User: A methionine in a loop, with aspartates and glutamates nearby, marks this site on a PRC-barrel domain containing protein from Halobacteria. The binder is an antibody Fv.

Target: MPRDFMAEDRGKDVLTADGNMVGTIEDIKGSNAHVKPESSLNQSIRSKLGWTSDSEDVYELNHSEVSQISDDEVHIKRNP

Starting design: VH: EVTLKESGPALVKPTQTLTLTCTFSGFSLTEPFVYAGWIRQPPGKALEWLANIYLIDNKRYNPSLKNRLTISKDTSKNQVVLTMTNMDPVDTATYYCARIYTGRMDVWGQGTMVTVSS VL: DIQMTQSPSSLSASVGDRVTITCLASEDIYKQLAWYQQKPGKAPKLLIYAAKNLQSGVPSRFSGSGSGTDYTLTISSLQPEDFATYYCQQKLGGLRTFGGGTKVEIK

In silico complex, binder last:
């Protein structure tokens, strides 16, 4: 299990398991992060991540979805 | 040992399109969490970031230049390609490619000087 | 777009001096900042990543600090091989902006 999210994780790139940059950590709320999707992110990838709401600017990233937190990046387990 | 080498023309005329190729050796662009970028530096001036390319056609461009830039990669050739349209003398610079690994530009090519002149 | 203001643009120093270079970001960049060293005719070399972490192989006399908008590179005791130009780079949100550079010259 990777470590819990910390406030210092804000601003980190979020990458899929195969290395696609899909968003940025905008905020940390308890054990979850709020992720702002990359604005030009492919609609197919957005759909597979569940990031398709027209009214949402940010999406929740549960710690259970995270494979690694490094100094620069958050890696998630999924390959959309 | 990872090395990168830029290749392309040393001289380009105004309005032409510049095409630069970066060839990776000693490392594969298919490795996870590896991506590439392009940076330029006019003589005696600061570094300027141009573009990044991630896996599966995910790209980022310098907003001031994005309508002139295209980045692509061919993993079978271990190459990344940058094109820049409508070249102008102010675009005269050394052009670098770099490996980005875990968010860091940790390996750079030696750079290639491109002069834009009539 | 995030602007990076680096200062000073140049400085003269002697071997053994403590050198301090600053970068100011136009908004909070959450320590998503790196420092690079460039010698004449050479490609840049990564020194510091994530504001404070030393890249492998970089001497411990280099250190980075800062948060929010204000960041600093320090060379605790300048050596002959440290005369170079230094650049900061922010990378928030997948876009990258270099500072204007600081040329460190021999006095």

How do they meet?

Advisor: Every structure and binding effect described here is computed rather than measured. H: and L: mark the binder's heavy and light chains, target residues have no prefix, and numbering is sequential along each chain rather than by an antibody scheme.

CDR-H2 lies against that methionine, M21, and reaches D18 and E38. CDR-H1 touches L15, E73 and H75, while CDR-H3 meets D72 and E73. The light chain covers R10 to K12, along with D71 and D72.

User: What do H:L55Y and L:G94K do in the first round?

Advisor: Predicted binding is greatly reduced. H:L55 originally rests against D18, and L:G94 only grazes D13 and M21. The mutant cannot be placed reliably on the target. Both replacements are larger, so crowding is plausible, but neither can be singled out.

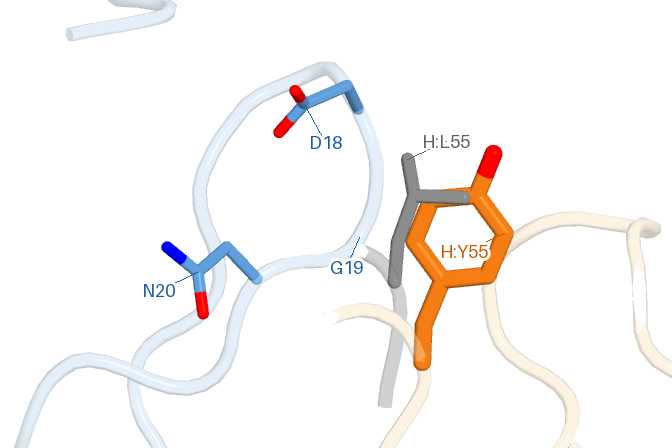
H:L55Y near D18, G19 and N20, with the old side chain gray, the new one orange and target residues blue. The close-ups each come from a single predicted structure, whose polar contacts are dashed; the description keeps to bonds found in a majority of the models.

User: What about L:Y30D?

Advisor: It is far inferior to the starting design by the score. The CDR-L1 tyrosine lies against R10 and G11, and with aspartate no dependable complex emerges. An acid might seem a natural partner for R10, but the ring's broad surface probably matters more.

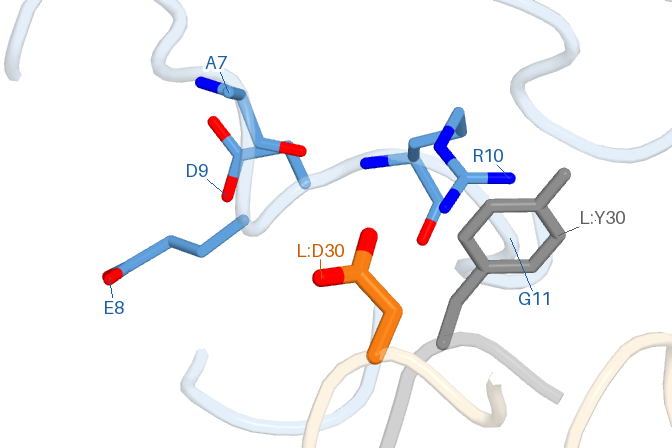
L:Y30D beside the target stretch from A7 to G11.

User: And H:Y54V?

Advisor: The design is much less likely to bind, by the model. H:Y54 contacts M21, whose flexible, sulfur-containing side chain suits an aromatic partner. The mutant's placement is uncertain, but valine may be too short to replace that contact, hydrophobic though it is.

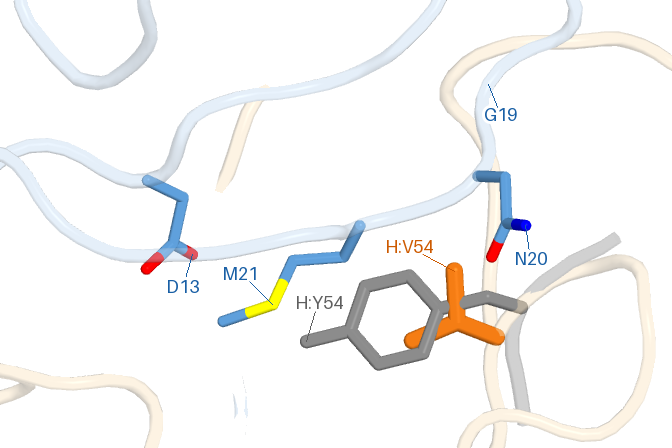
H:Y54V with target residues D13, G19, N20 and M21.

User: How does H:F33G fare with L:R96W?

Advisor: Predicted binding is sharply reduced. H:F33 spreads over L15, A17, G19 and H75, whereas L:R96 has no lasting target contact. No trustworthy pose is found for the pair. Losing the phenyl ring is a likely cost, though the tryptophan could also disturb the loops.

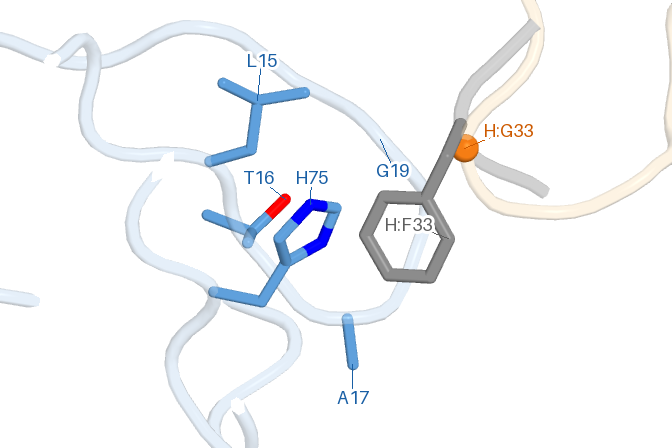
H:F33G with target residues L15, A17, G19 and H75.

User: What happens with H:I56V and H:T102D?

Advisor: Predicted binding is improved, and this becomes the running best. H:I56 only brushes D18 and N20, and valine holds no regular contact. In CDR-H3, threonine's faint contact with D72 and E73 gives way to an aspartate hydrogen bond with S70, despite the like charge of E73 nearby. H:L55 also moves from D18 to N20. The new bond may help, but the mutations are not separated.

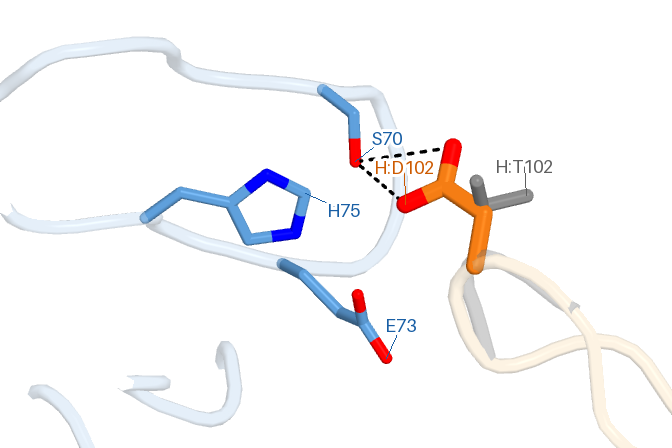
H:T102D with target residues S70, E73 and H75.

User: On that design, what do H:D102Y and L:Q32S do?

Advisor: The pair is far inferior by the score. It replaces both the aspartate bonded to S70 and the glutamine lying against G11 and K12. Tyrosine's bulk or serine's short reach could be responsible, and there is no reliable structure to tell which.

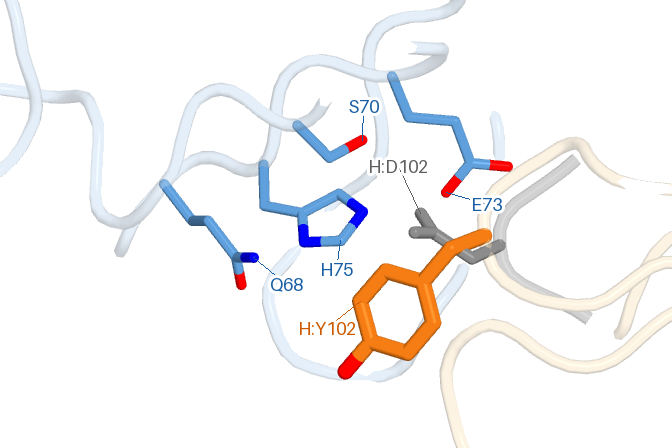
H:D102Y with target residues Q68, S70, E73 and H75.

User: And H:G103N with L:K91E?

Advisor: By the model, binding becomes much less likely. In the running best, the H:G103 backbone hydrogen-bonds to E73 and L:K91 sits against D72. The mutant has no well-defined placement. Glutamate may be repelled by this acidic loop, and asparagine may not fit where glycine does.

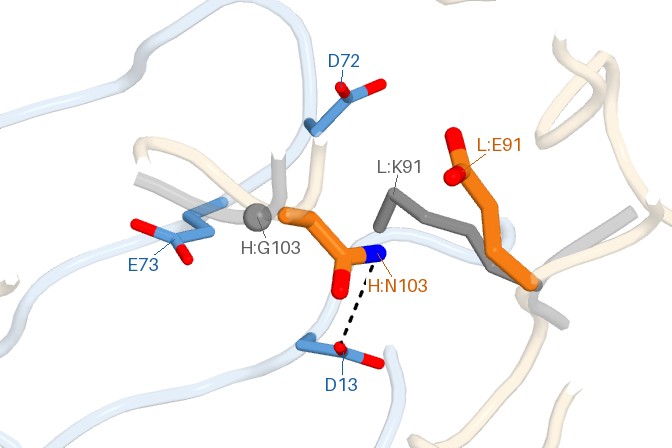
H:G103N and L:K91E with target residues D13, D72 and E73.

User: What does H:R60I do?

Advisor: It is superior by the score and is carried forward. Arginine forms a salt bridge with E38 and a hydrogen bond to the M21 backbone. Isoleucine gives up both and simply nestles against those residues. Elsewhere, H:L55 returns from N20 to D18, H:V56 meets D18, and the L:G94 backbone gains a hydrogen bond to D13. An exposed salt bridge competes with water, so compact nonpolar packing and these adjustments may be worth more.

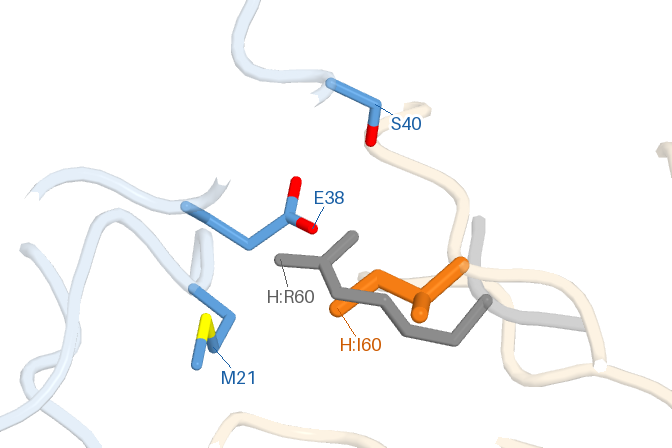
H:R60I with target residues M21, E38 and S40.

User: How about H:V56R together with H:N58Q?

Advisor: The design is more likely to bind, by the model, and both mutations join the running best. Valine touches D18 and N20; arginine keeps the D18 contact and bonds to N20 through its own backbone. At H:58, asparagine by now only rests on N20. Glutamine lies against N20 and M21, makes a backbone hydrogen bond to N20, and also bonds to E38 and the backbone of M21. H:F33 trades A17 for Q68. Glutamine's extra reach is an appealing explanation, but the gain belongs to the pair.

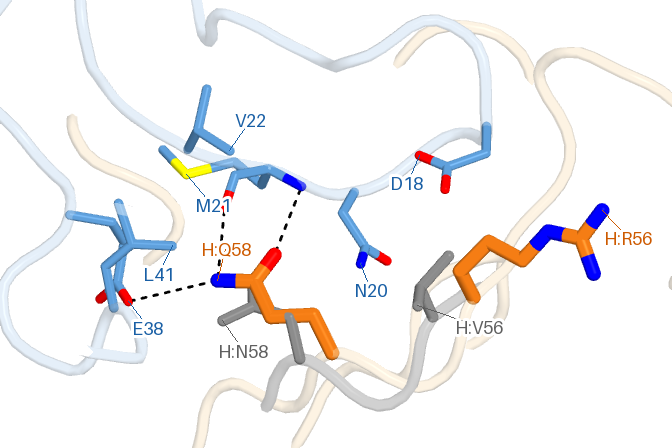
H:N58Q and H:V56R with target residues D18, N20, M21 and E38.

User: What follows from L:G94L?

Advisor: Predicted binding is greatly reduced. Glycine's backbone bond to D13 disappears as leucine meets M21 and E38. H:I60 loses M21, H:R56 its bond to N20, and H:Q58 its packing there, although L:R96 gains a salt bridge with D13. Leucine seems to compete for a surface that CDR-H2 already covers.

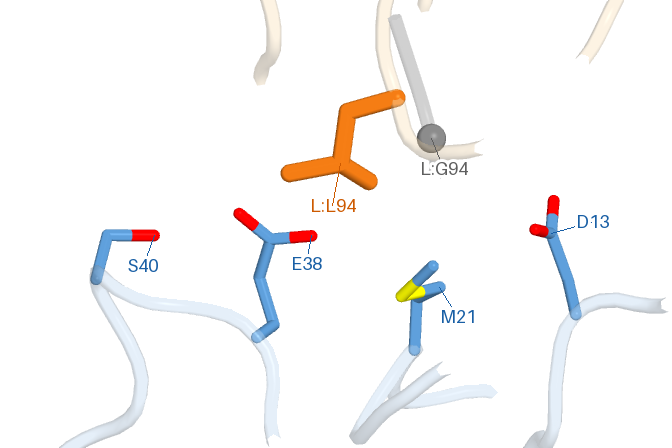
L:G94L with target residues D13, M21, E38 and S40.

User: And H:I60R with H:D102S?

Advisor: By the score, this is far inferior. Arginine still touches M21 and adds salt bridges with D13 and E38, while serine loses aspartate's bonds to S70 and H75 and merely skims D72 and E73. The binder shifts on the target: H:Y54 gains a bond to D13, but H:Y35 loses its bond to E73 and H:R56 leaves D18. The new salt bridges apparently do not make up for the losses.

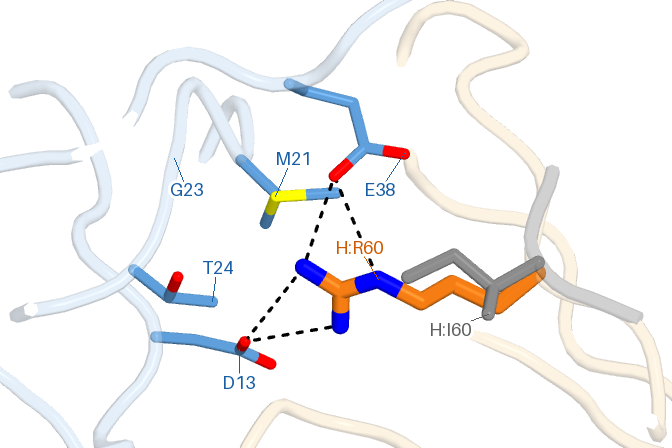
H:I60R near D13, M21 and E38, with the old binder laid onto the new pose.

User: What about H:Y54A and L:A50G?

Advisor: The model makes this design much less likely to bind. Tyrosine covers L15 and M21, while alanine keeps no consistent contact. Glycine at L:50 gives up D71 and hardly reaches D72, and the H:Y35 bond to E73 also goes. Both mutations remove packing surface, so both may contribute.

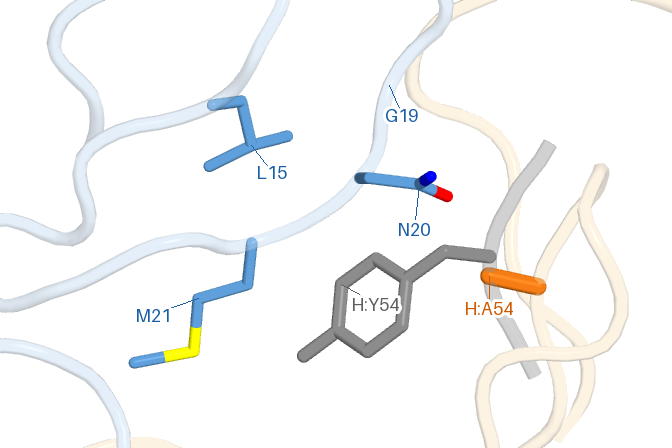
H:Y54A with target residues L15, G19, N20 and M21.

User: How do H:Y35R and H:Y54I fare?

Advisor: Predicted binding is heavily reduced. Arginine replaces tyrosine's hydrogen bond to E73 with salt bridges to D13 and E73. Isoleucine touches N20 instead of L15 and M21, and H:R56 loses its bond to N20. The result fits a need for the H:Y54 ring, though the arginine may carry its own cost.

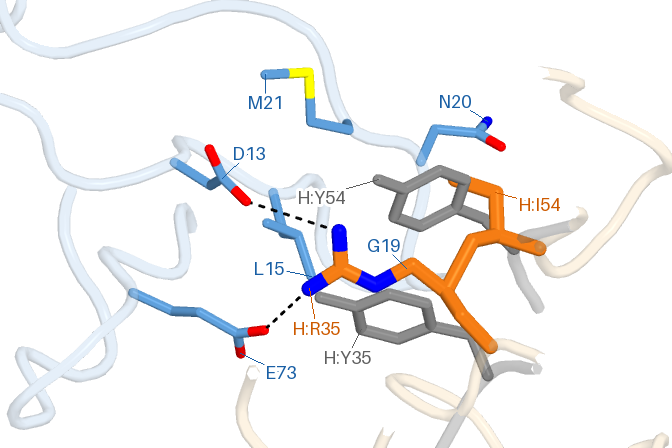
H:Y54I and H:Y35R with target residues D13, L15, N20, M21 and E73.

User: What does H:I60Y do?

Advisor: It is far inferior to the running best by the score. Tyrosine keeps isoleucine's contacts with M21 and E38 and adds a bond to the M21 backbone, so the local contacts do not explain the drop. Farther away, H:Y35 switches from E73 to G19, H:L55 leaves G19 and H:F33 leaves Q68. Accommodating the ring may pull the interface out of alignment.

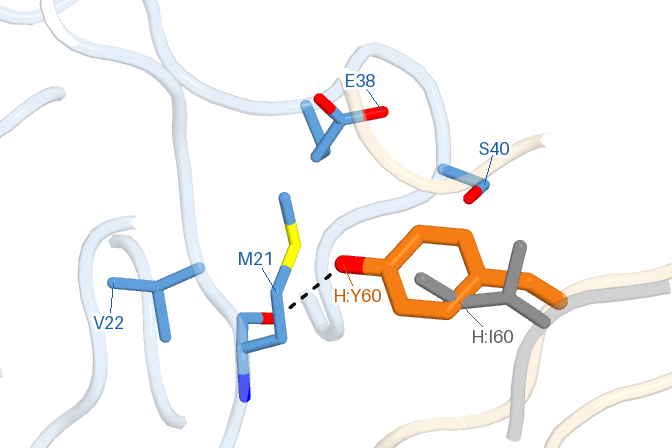
H:I60Y with target residues M21, V22, E38 and S40.

User: And L:Y30H with L:G94E?

Advisor: Binding is much less likely, by the model, and no credible pose emerges. The mutations alter the ring against R10 and G11 and the glycine bonded to D13. Histidine offers less surface, and glutamate brings bulk and negative charge near an aspartate, so either could hurt.

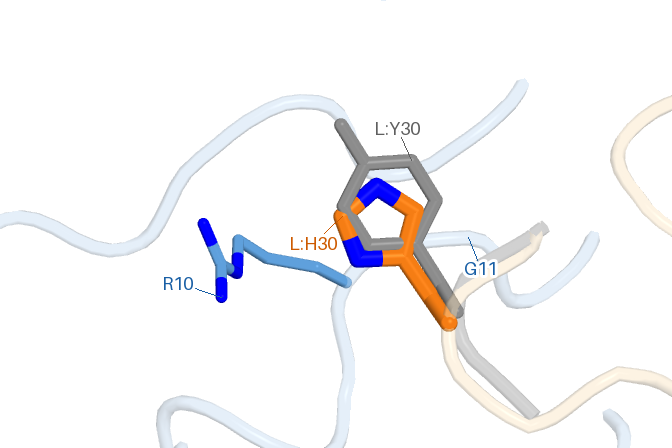
L:Y30H near R10 and G11, with the variant laid onto the earlier design's pose.

User: What if H:F33N accompanies H:I60Y?

Advisor: Predicted binding is greatly reduced. Asparagine keeps neither of phenylalanine's contacts, with Q68 and H75, while tyrosine again touches M21 and E38 and bonds to the M21 backbone. H:Q58 exchanges its E38 bond for bonds to the S40 and N42 backbones. Since H:I60Y is already costly alone, this says little about H:F33N itself.

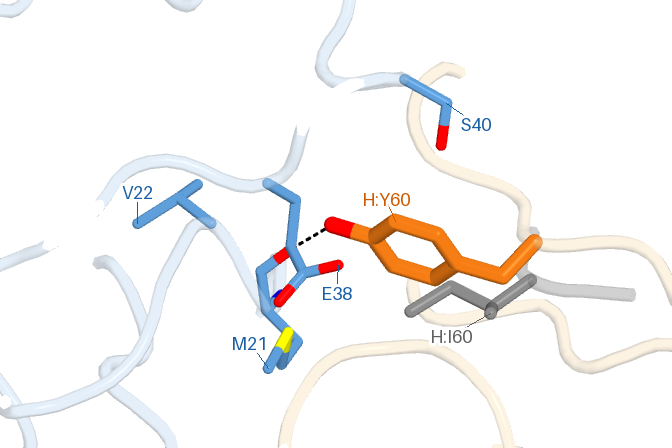
H:I60Y shown beside target residues M21, V22, E38 and S40.

User: How about H:D102L?

Advisor: Predicted binding is essentially unchanged, and the running best keeps aspartate. Leucine leans on H75 in place of the hydrogen bonds to S70 and H75, and it removes the negative charge near E73. These effects may roughly cancel, which suggests that the bonds are replaceable.

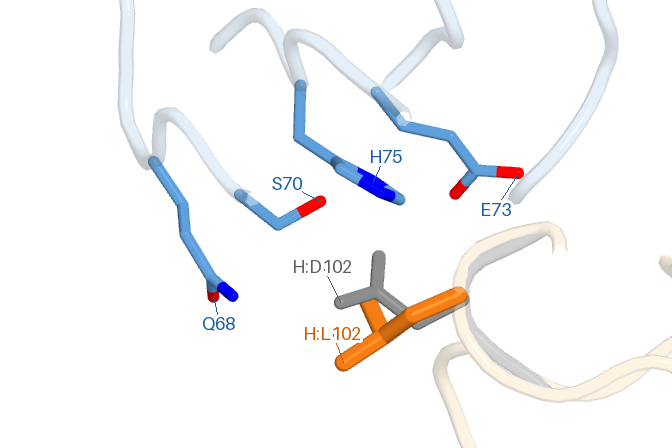
H:D102L with target residues Q68, S70, E73 and H75.

User: And L:K91R?

Advisor: It is inferior by the score, so lysine stays. Both side chains lie against D72 and bond to its backbone. Arginine adds a salt bridge with D13, and L:N53 gains a bond to D71. The contacts do not account for the decline.

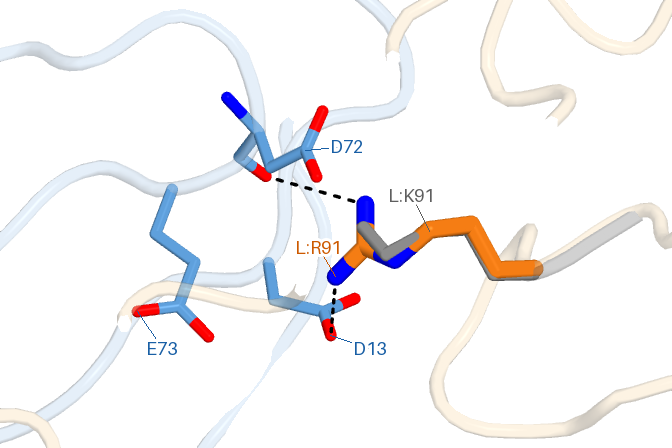
L:K91R with target residues D13, D72 and E73.

User: Which design comes out best overall?

Advisor: The one carrying H:I56R, H:N58Q, H:R60I and H:T102D, with the light chain unchanged. It is far superior to the start by the score, and its interface is predicted with confidence.

Final design: VH: EVTLKESGPALVKPTQTLTLTCTFSGFSLTEPFVYAGWIRQPPGKALEWLANIYLRDQKIYNPSLKNRLTISKDTSKNQVVLTMTNMDPVDTATYYCARIYDGRMDVWGQGTMVTVSS VL: DIQMTQSPSSLSASVGDRVTITCLASEDIYKQLAWYQQKPGKAPKLLIYAAKNLQSGVPSRFSGSGSGTDYTLTISSLQPEDFATYYCQQKLGGLRTFGGGTKVEIK

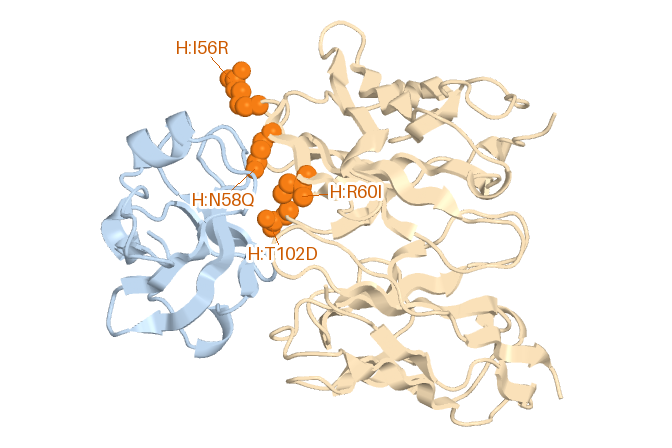
The whole final complex, with the target pale blue, the binder pale orange and side chains that differ from the start as orange spheres.

User: What does this target want from a binder?

Advisor: The predictions favor aromatic packing, with H:Y54 on L15 and M21 and L:Y30 on R10 and G11. H:F33 against Q68 and H75 probably belongs here too, though it is only changed in pairs. Beside M21 and E38, they favor compact, nonpolar isoleucine at H:60 over arginine or tyrosine, with H:R56 and H:Q58 together hydrogen-bonding along the N20 and M21 loop.

They also favor glycine at L:94, whose backbone meets D13, and lysine at L:91 against D72. H:Y35 and H:G103 supply hydrogen bonds to E73, although neither is tested alone. H:102 accepts aspartate or leucine about equally.

The changes to avoid, by these predictions, are shrinking the aromatic contacts, adding bulk at L:94 or H:60, and adding positive charge merely because the site is acidic. Several variants gain salt bridges while predicted binding falls, so each new contact has to be weighed against what it displaces.